# A minibinder against an oyster chitin-binding protein

The starting design is a 71-residue minibinder with three helices, set against a chitin-binding type-2 domain-containing protein from Crassostrea gigas. No affinities were measured: the structures and outcomes here are all predictions.

Target sequence: MIARASCLGSLETVGIVNDCPVSEEEWRKAAVMKNCSAYASQCDKPDRFVYHCVINTFLNETLEVCAYGKTIHLGHCTEYSQSGNRIQESFRTNCSRFTQNPCPIGYHSTEAYKYPGCYDLTKQKKTQATTGTTQPSHKASTTVSNKNMSSHLERYIFTGLWYK

Starting binder: MLSKELKEFIEFVQKYGNEEIYKKIFKLYDEYIEENDLEDDETQSPEFLQKFYERSKPEYEKYKKKVLANQ

Predicted structure:
Amino acid sequence: MIARASCLGSLETVGIVNDCPVSEEEWRKAAVMKNCSAYASQCDKPDRFVYHCVINTFLNETLEVCAYGKTIHLGHCTEYSQSGNRIQESFRTNCSRFTQNPCPIGYHSTEAYKYPGCYDLTKQKKTQATTGTTQPSHKASTTVSNKNMSSHLERYIFTGLWYK
Amino acid sequence: MLSKELKEFIEFVQKYGNEEIYKKIFKLYDEYIEENDLEDDETQSPEFLQKFYERSKPEYEKYKKKVLANQ
Repeated sequence: MIARASCLGSLETVGIVNDCPVSEEEWRKAAVMKNCSAYASQCDKPDRFVYHCVINTFLNETLEVCAYGKTIHLGHCTEYSQSGNRIQESFRTNCSRFTQNPCPIGYHSTEAYKYPGCYDLTKQKKTQATTGTTQPSHKASTTVSNKNMSSHLERYIFTGLWYK
Repeated sequence: MLSKELKEFIEFVQKYGNEEIYKKIFKLYDEYIEENDLEDDETQSPEFLQKFYERSKPEYEKYKKKVLANQ
């Protein structure tokens, strides 16, 4: 059975944008303009081939792309991976911990506009040079156990995103 | 309803996950979807998430031991 994780048509639809939509109305309008159905003829599931505006793997650009949507798990931002040609979890991010508009543990990739802090990560990276302040070393324990993490997950779980 | 074990899995992977473990567990995720011919909306349920955890558990437990041994 052939894997159904992506459609090759996505590759020709990738475009770098300065800003992604941050409301349902702006997203819907941008989706109409992108006209993903025009690129879906080679997809095995054309109805899944829909507009996205998301971060890239490197957290330095926001991209518009037509792609199969999926549920984004584990409280991560949504990314488009150009090398993998798919929408997936941005594993280096944790939008469930944002102070404003935290993402739930599971959400659909087409709802990425609801969590604009994810887009802001690309702006933080653009304003800082990639310098010798490398990613925090794990040789010192920087992982302070956060007692609130458990209650945050329970709150998401009981809000019923997956029960509806 | 999500089990306590599933909540712990989510919290641990969020905190300690890296590219290696994510590739392994999401390969199992993709395989499960393909084996069961699941549609996109079927992956949003608590039942799916529990099955995803159950399939990931052997890799997660190996990874968890590795992380704890390095502390």

Helix 1 of the binder lies against target Leu74, Ile105 and residues 149–154. Helix 2 runs from target Phe91 past His76 and Leu74 to Lys70. The following loop meets target Lys45, Thr71 and His108, and helix 3 rests on target His73 and Trp162.

Each candidate is compared with the baseline, the best design so far. Residues belong to the binder unless labelled as the target's.

## Helix 2 and the following loop

Q: How would affinity change with Glu19→Val/Lys23→Arg/Gln44→Gly?

A: Predicted affinity is higher, and this candidate becomes the baseline. Val19 keeps Glu19's contact with target Phe91, and Arg23 joins it where Lys23 had no stable partner. Gly44 only grazes target Thr71, which Gln44 lay against. Phe26 gains target His73, while Tyr22 loses its hydrogen bond to target His76. Better cover of the target's Phe91 ring may help, but no substitution can be credited alone.

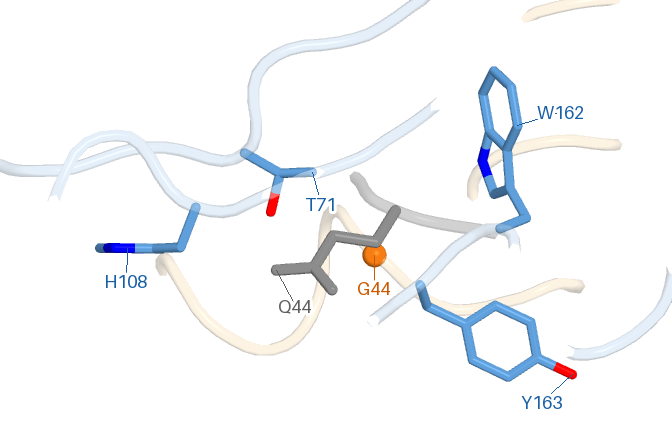
Gln44→Gly near target Thr71, His108 and Trp162, with the old side chain gray, the new one orange and target residues blue. Dashes in these pictures mark polar contacts in a single prediction; the discussion ignores those that don't recur across predictions.

Q: Does Glu34→Trp bind better or worse than the baseline?

A: Far worse, by prediction, with no reliable pose. Glu34, in helix 2, only brushes target Met1 and Arg4, so its contacts do not explain the drop.

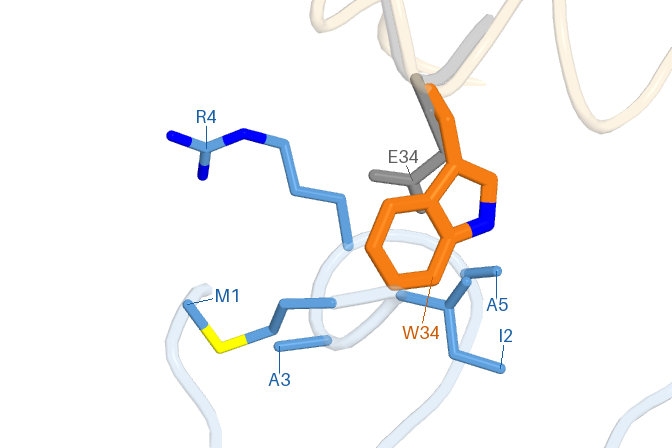
Glu34→Trp overlaid on the baseline pose, near target Met1 and Arg4.

Q: How does Phe26→Arg/Glu39→Ala/Leu49→Ile measure up?

A: It is expected to underperform badly, and its placement is uncertain. In the baseline, Phe26 nestles among target His73, Leu74, Glu89 and Phe91, Glu39 forms a salt bridge with target Lys45, and Leu49 touches target Trp162. Losing the central ring is a plausible cause, though the other substitutions may contribute.

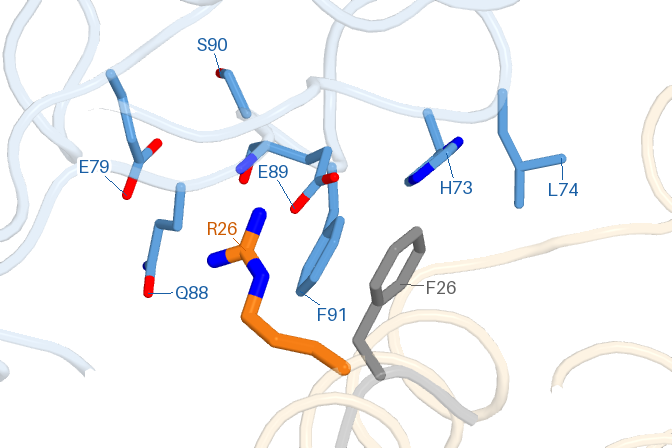
Phe26→Arg overlaid on the baseline pose, among target His73, Leu74, Glu89 and Phe91.

Q: What is the effect of Tyr22→Thr?

A: It is predicted to be strongly unfavourable, leaving no dependable pose. Tyr22 reaches from helix 2 to target Leu74, His76 and Phe91. Threonine is probably too short and polar to cover that largely nonpolar patch.

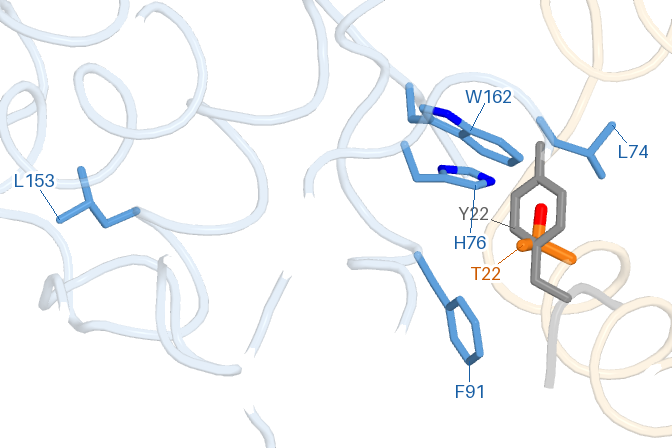
Tyr22→Thr beside target Leu74, His76 and Phe91.

## Along the helices and their connecting loops

Q: Imagine the baseline with Lys15→Leu/Val19→Asn/Tyr29→His. How does affinity compare?

A: Computed affinity is lower, and the pose is unresolved. Lys15 has no lasting target contact, Val19 sits on target Phe91, and Tyr29 lies against target Lys70 and His73. A polar asparagine or a smaller ring could weaken the packing, but their effects cannot be separated.

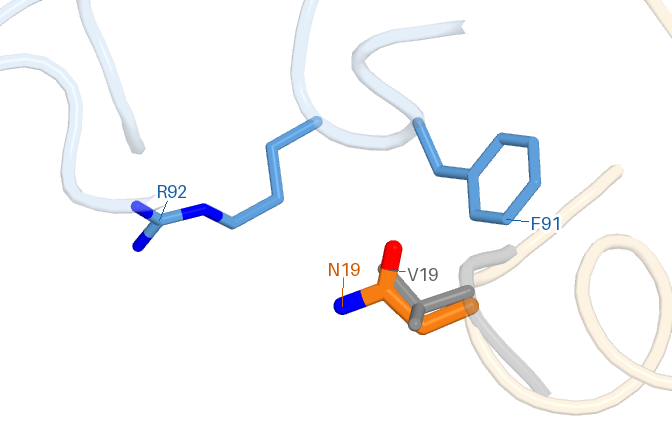
Val19→Asn overlaid on the baseline pose, near target Phe91 and Arg92.

Q: Is Tyr29→Glu a better or worse binder?

A: Worse; predicted binding drops, and no clear pose emerges. Glutamate gives up the ring that rests on target Lys70 and His73. Although it might seem a natural partner for the lysine, a short acidic side chain appears unsuited to this spot.

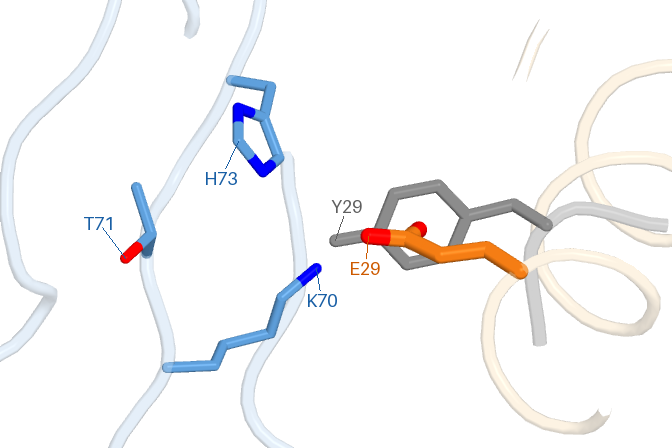
Tyr29→Glu beside target Lys70, Thr71 and His73.

Q: How does Tyr16→Ile fare against the baseline?

A: It is predicted to fall far short, without a trustworthy pose. Tyr16, in helix 1, has no consistent target contact to account for this. It may instead support the binder's own fold.

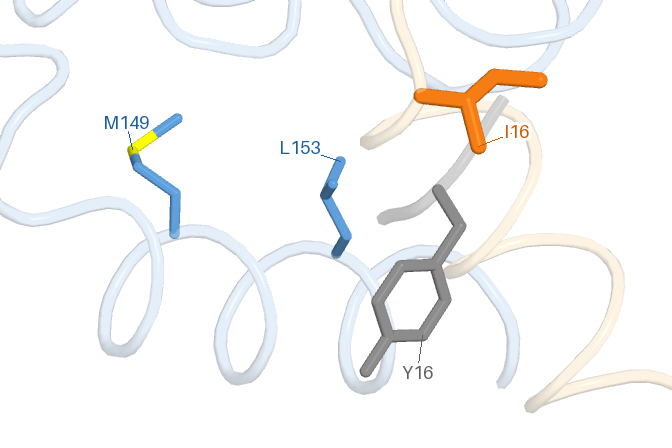
Tyr16→Ile near target Met149 and Leu153.

Q: What does Asp40→Glu do to binding?

A: Modelled binding suffers greatly, and the binder's position becomes uncertain. Asp40, in the loop after helix 2, lies against target Arg48 and His108 and hydrogen-bonds to the histidine. Glutamate keeps the charge but adds a carbon, suggesting that precise reach matters here.

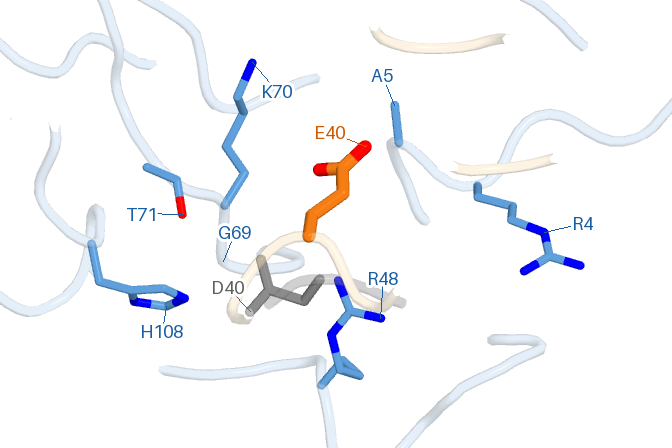
Asp40→Glu among target Arg48, Lys70, Thr71 and His108.

Q: How would affinity compare if only Gly17→Asp were made?

A: Predicted affinity is lower, with no settled pose. Gly17 makes no regular target contact, so the interface offers no explanation. The turn between helices 1 and 2 may need backbone angles that glycine adopts most easily.

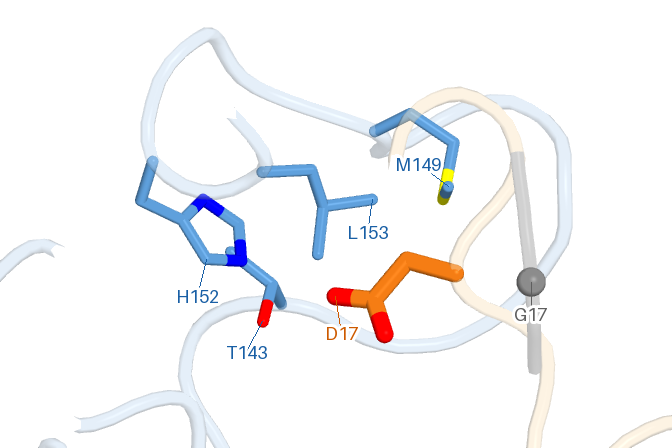
Gly17→Asp overlaid on the baseline pose, near target Met149, His152 and Leu153.

Q: Does Leu49→Lys bind better or worse?

A: Much worse, according to the prediction, and it cannot be placed reliably. Leu49, in helix 3, rests on target Trp162. Lysine likely brings a charge into a place better suited to a nonpolar side chain.

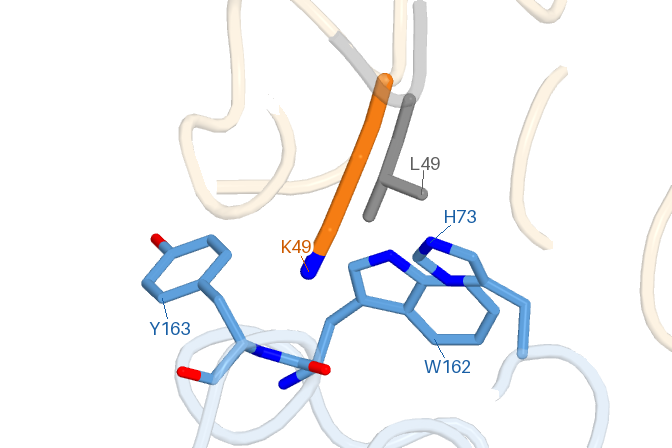
Leu49→Lys overlaid on the baseline pose, near target His73, Trp162 and Tyr163.

## Around target Leu74, His76 and Phe91

Q: How does Tyr22→Phe measure up?

A: It is predicted to outperform the baseline by a wide margin, and replaces it. Phe22 touches the same target Leu74, His76 and Phe91, while the pose shifts and Asp40 gains target Lys70. Tyr22 had already lost its hydrogen bond to target His76, so removing the hydroxyl may avoid burying an unpaired polar group.

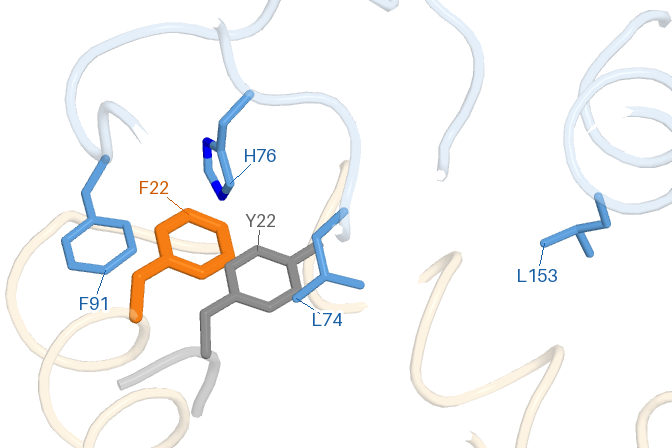
Tyr22→Phe against target Leu74, His76 and Phe91.

Q: What is the effect of Phe22→His?

A: Predicted binding suffers severely, and the pose moves. His22 touches and hydrogen-bonds to target His76 but loses target Leu74 and Phe91. The new bond apparently cannot replace the coverage of a larger, nonpolar ring.

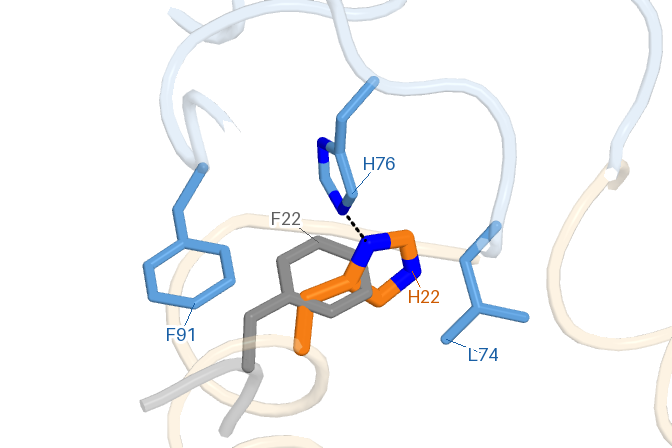
Phe22→His beside target Leu74, His76 and Phe91.

Q: Where would Ile10→Asn/Val19→Glu/Gly44→Val leave affinity?

A: Far lower in the prediction, with no credible pose. In the baseline, Ile10 sits on target Leu74 and Ile105, Val19 meets target Phe91 and Arg92, and Gly44 skims target Thr71. Making two nonpolar contacts polar could be costly, as could crowding the loop, but the causes are not isolated.

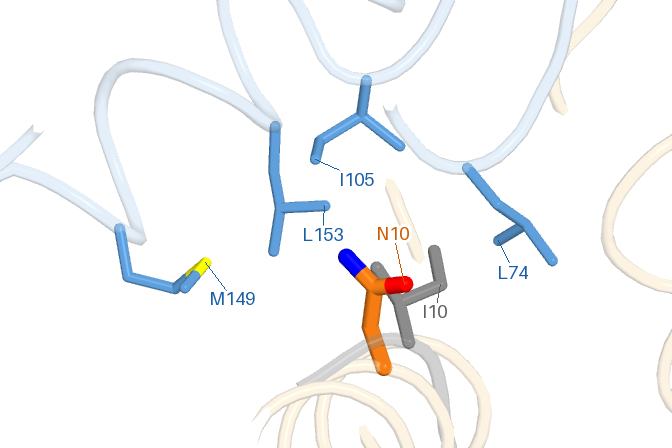
Ile10→Asn overlaid on the baseline pose, near target Leu74, Ile105 and Leu153.

## Around target Thr71 and His73

Q: Is Gly44→Thr better or worse at binding?

A: It is computed to be far worse. Gly44 just reaches target Thr71, whereas Thr44 finds no stable partner, and the binder shifts. Leu2, Phe12 and Tyr16 gain target Ile105, Leu153 and Met149, respectively. However, Val13 leaves target Leu74, Val19 leaves target Arg92, and Thr43 loses its backbone hydrogen bond to target His73. A branched side chain may distort this loop.

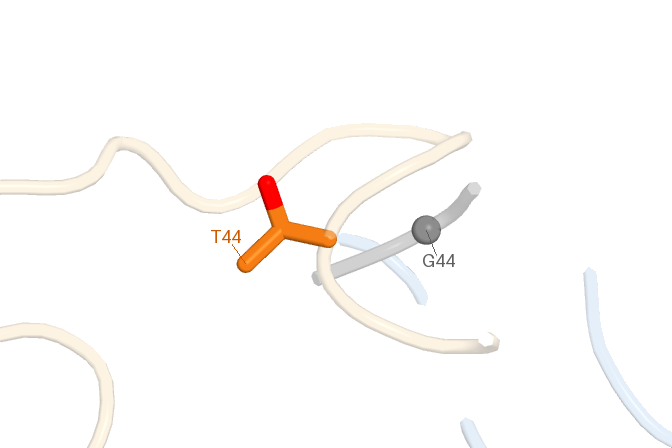
Gly44→Thr with the old binder overlaid on the new pose, and no target residue close enough to draw.

Q: How does Leu49→Asn perform?

A: It is expected to trail the baseline by far, with its pose undetermined. Leu49 now only grazes target His73, too little to explain the loss. Since lysine also fares poorly, this position may need to be nonpolar, perhaps for the binder's own packing.

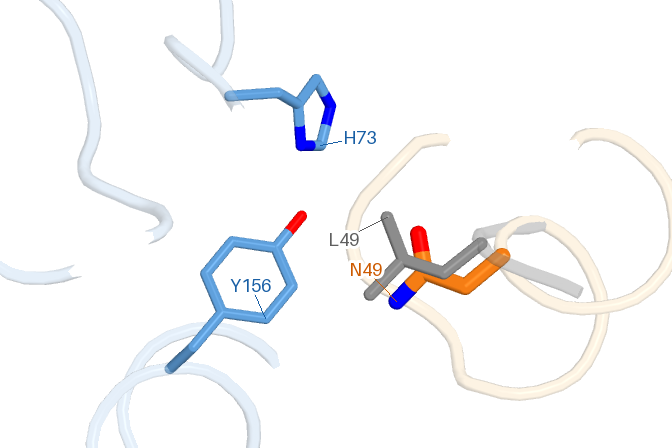
Leu49→Asn overlaid on the baseline pose, near target His73 and Tyr156.

Q: What does Tyr29→Arg do to binding?

A: Predicted binding improves greatly, making this the baseline. Where Tyr29 lay against target Lys70 and His73, Arg29 hydrogen-bonds to target His73 and forms a salt bridge with target Glu89. These bonds seem to outweigh the like charge of nearby target Lys70, and that acidic partner may explain why glutamate fares poorly here.

Asp30 switches its salt bridge from target Arg86 to Lys70, Phe26 gains target His76, and Leu49 settles on target His73. Val13 and Phe22 both lose target Leu74.

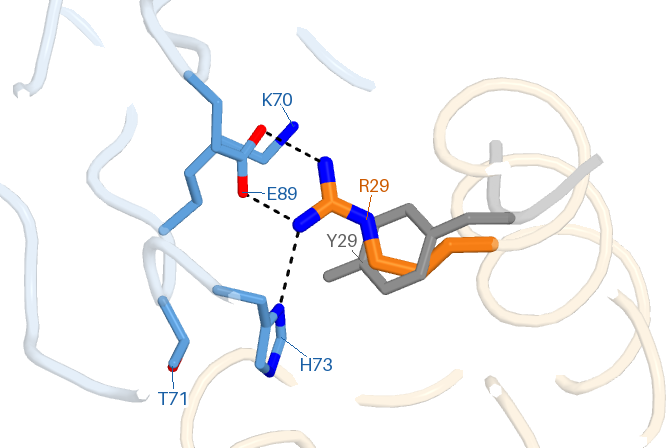
Tyr29→Arg among target Lys70, Thr71, His73 and Glu89.

## The whole interface

The best design carries Glu19→Val/Tyr22→Phe/Lys23→Arg/Tyr29→Arg/Gln44→Gly. It is predicted to bind far better than the start, with a confidently modelled interface.

Final binder: MLSKELKEFIEFVQKYGNVEIFRKIFKLRDEYIEENDLEDDETGSPEFLQKFYERSKPEYEKYKKKVLANQ

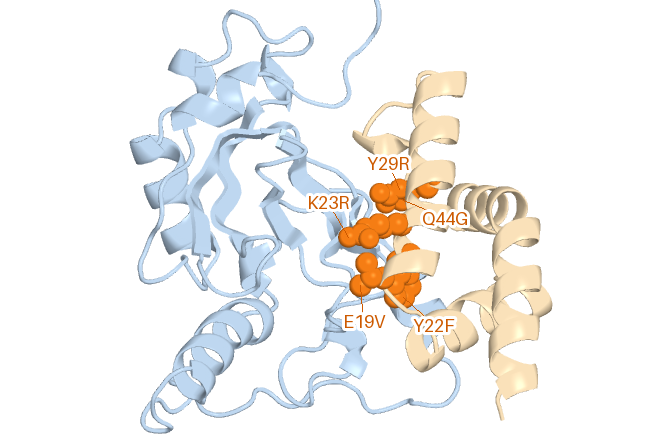
The final complex, with the target pale blue, the binder pale orange and side chains that differ from the start as orange spheres.

The predictions favor nonpolar cover over target His73, Leu74, His76 and Phe91, supplied by Phe22 and Phe26 and flanked by Ile10, Val19, Arg23, Phe48, Leu49 and Phe52. The case for phenylalanine at 22 is direct, while positions 10, 19, 23 and 26 change only in combinations, and 48 and 52 are untested.

Around that patch, they favor polar groups with the right reach: a long, positive Arg29 for target Glu89 and His73, and a short, acidic Asp40 for target His108. In the final model, Asp30 and Glu39 also pair with target Lys70 and Arg48, and Thr43 hydrogen-bonds to target Thr71 and His73.

They argue against small or polar residues at 22, glutamate at 29 or 40, threonine in place of Gly44, and polar or charged residues at 49. They also favor leaving Tyr16, Gly17 and Glu34 as they are, even though these make little or no contact with the target.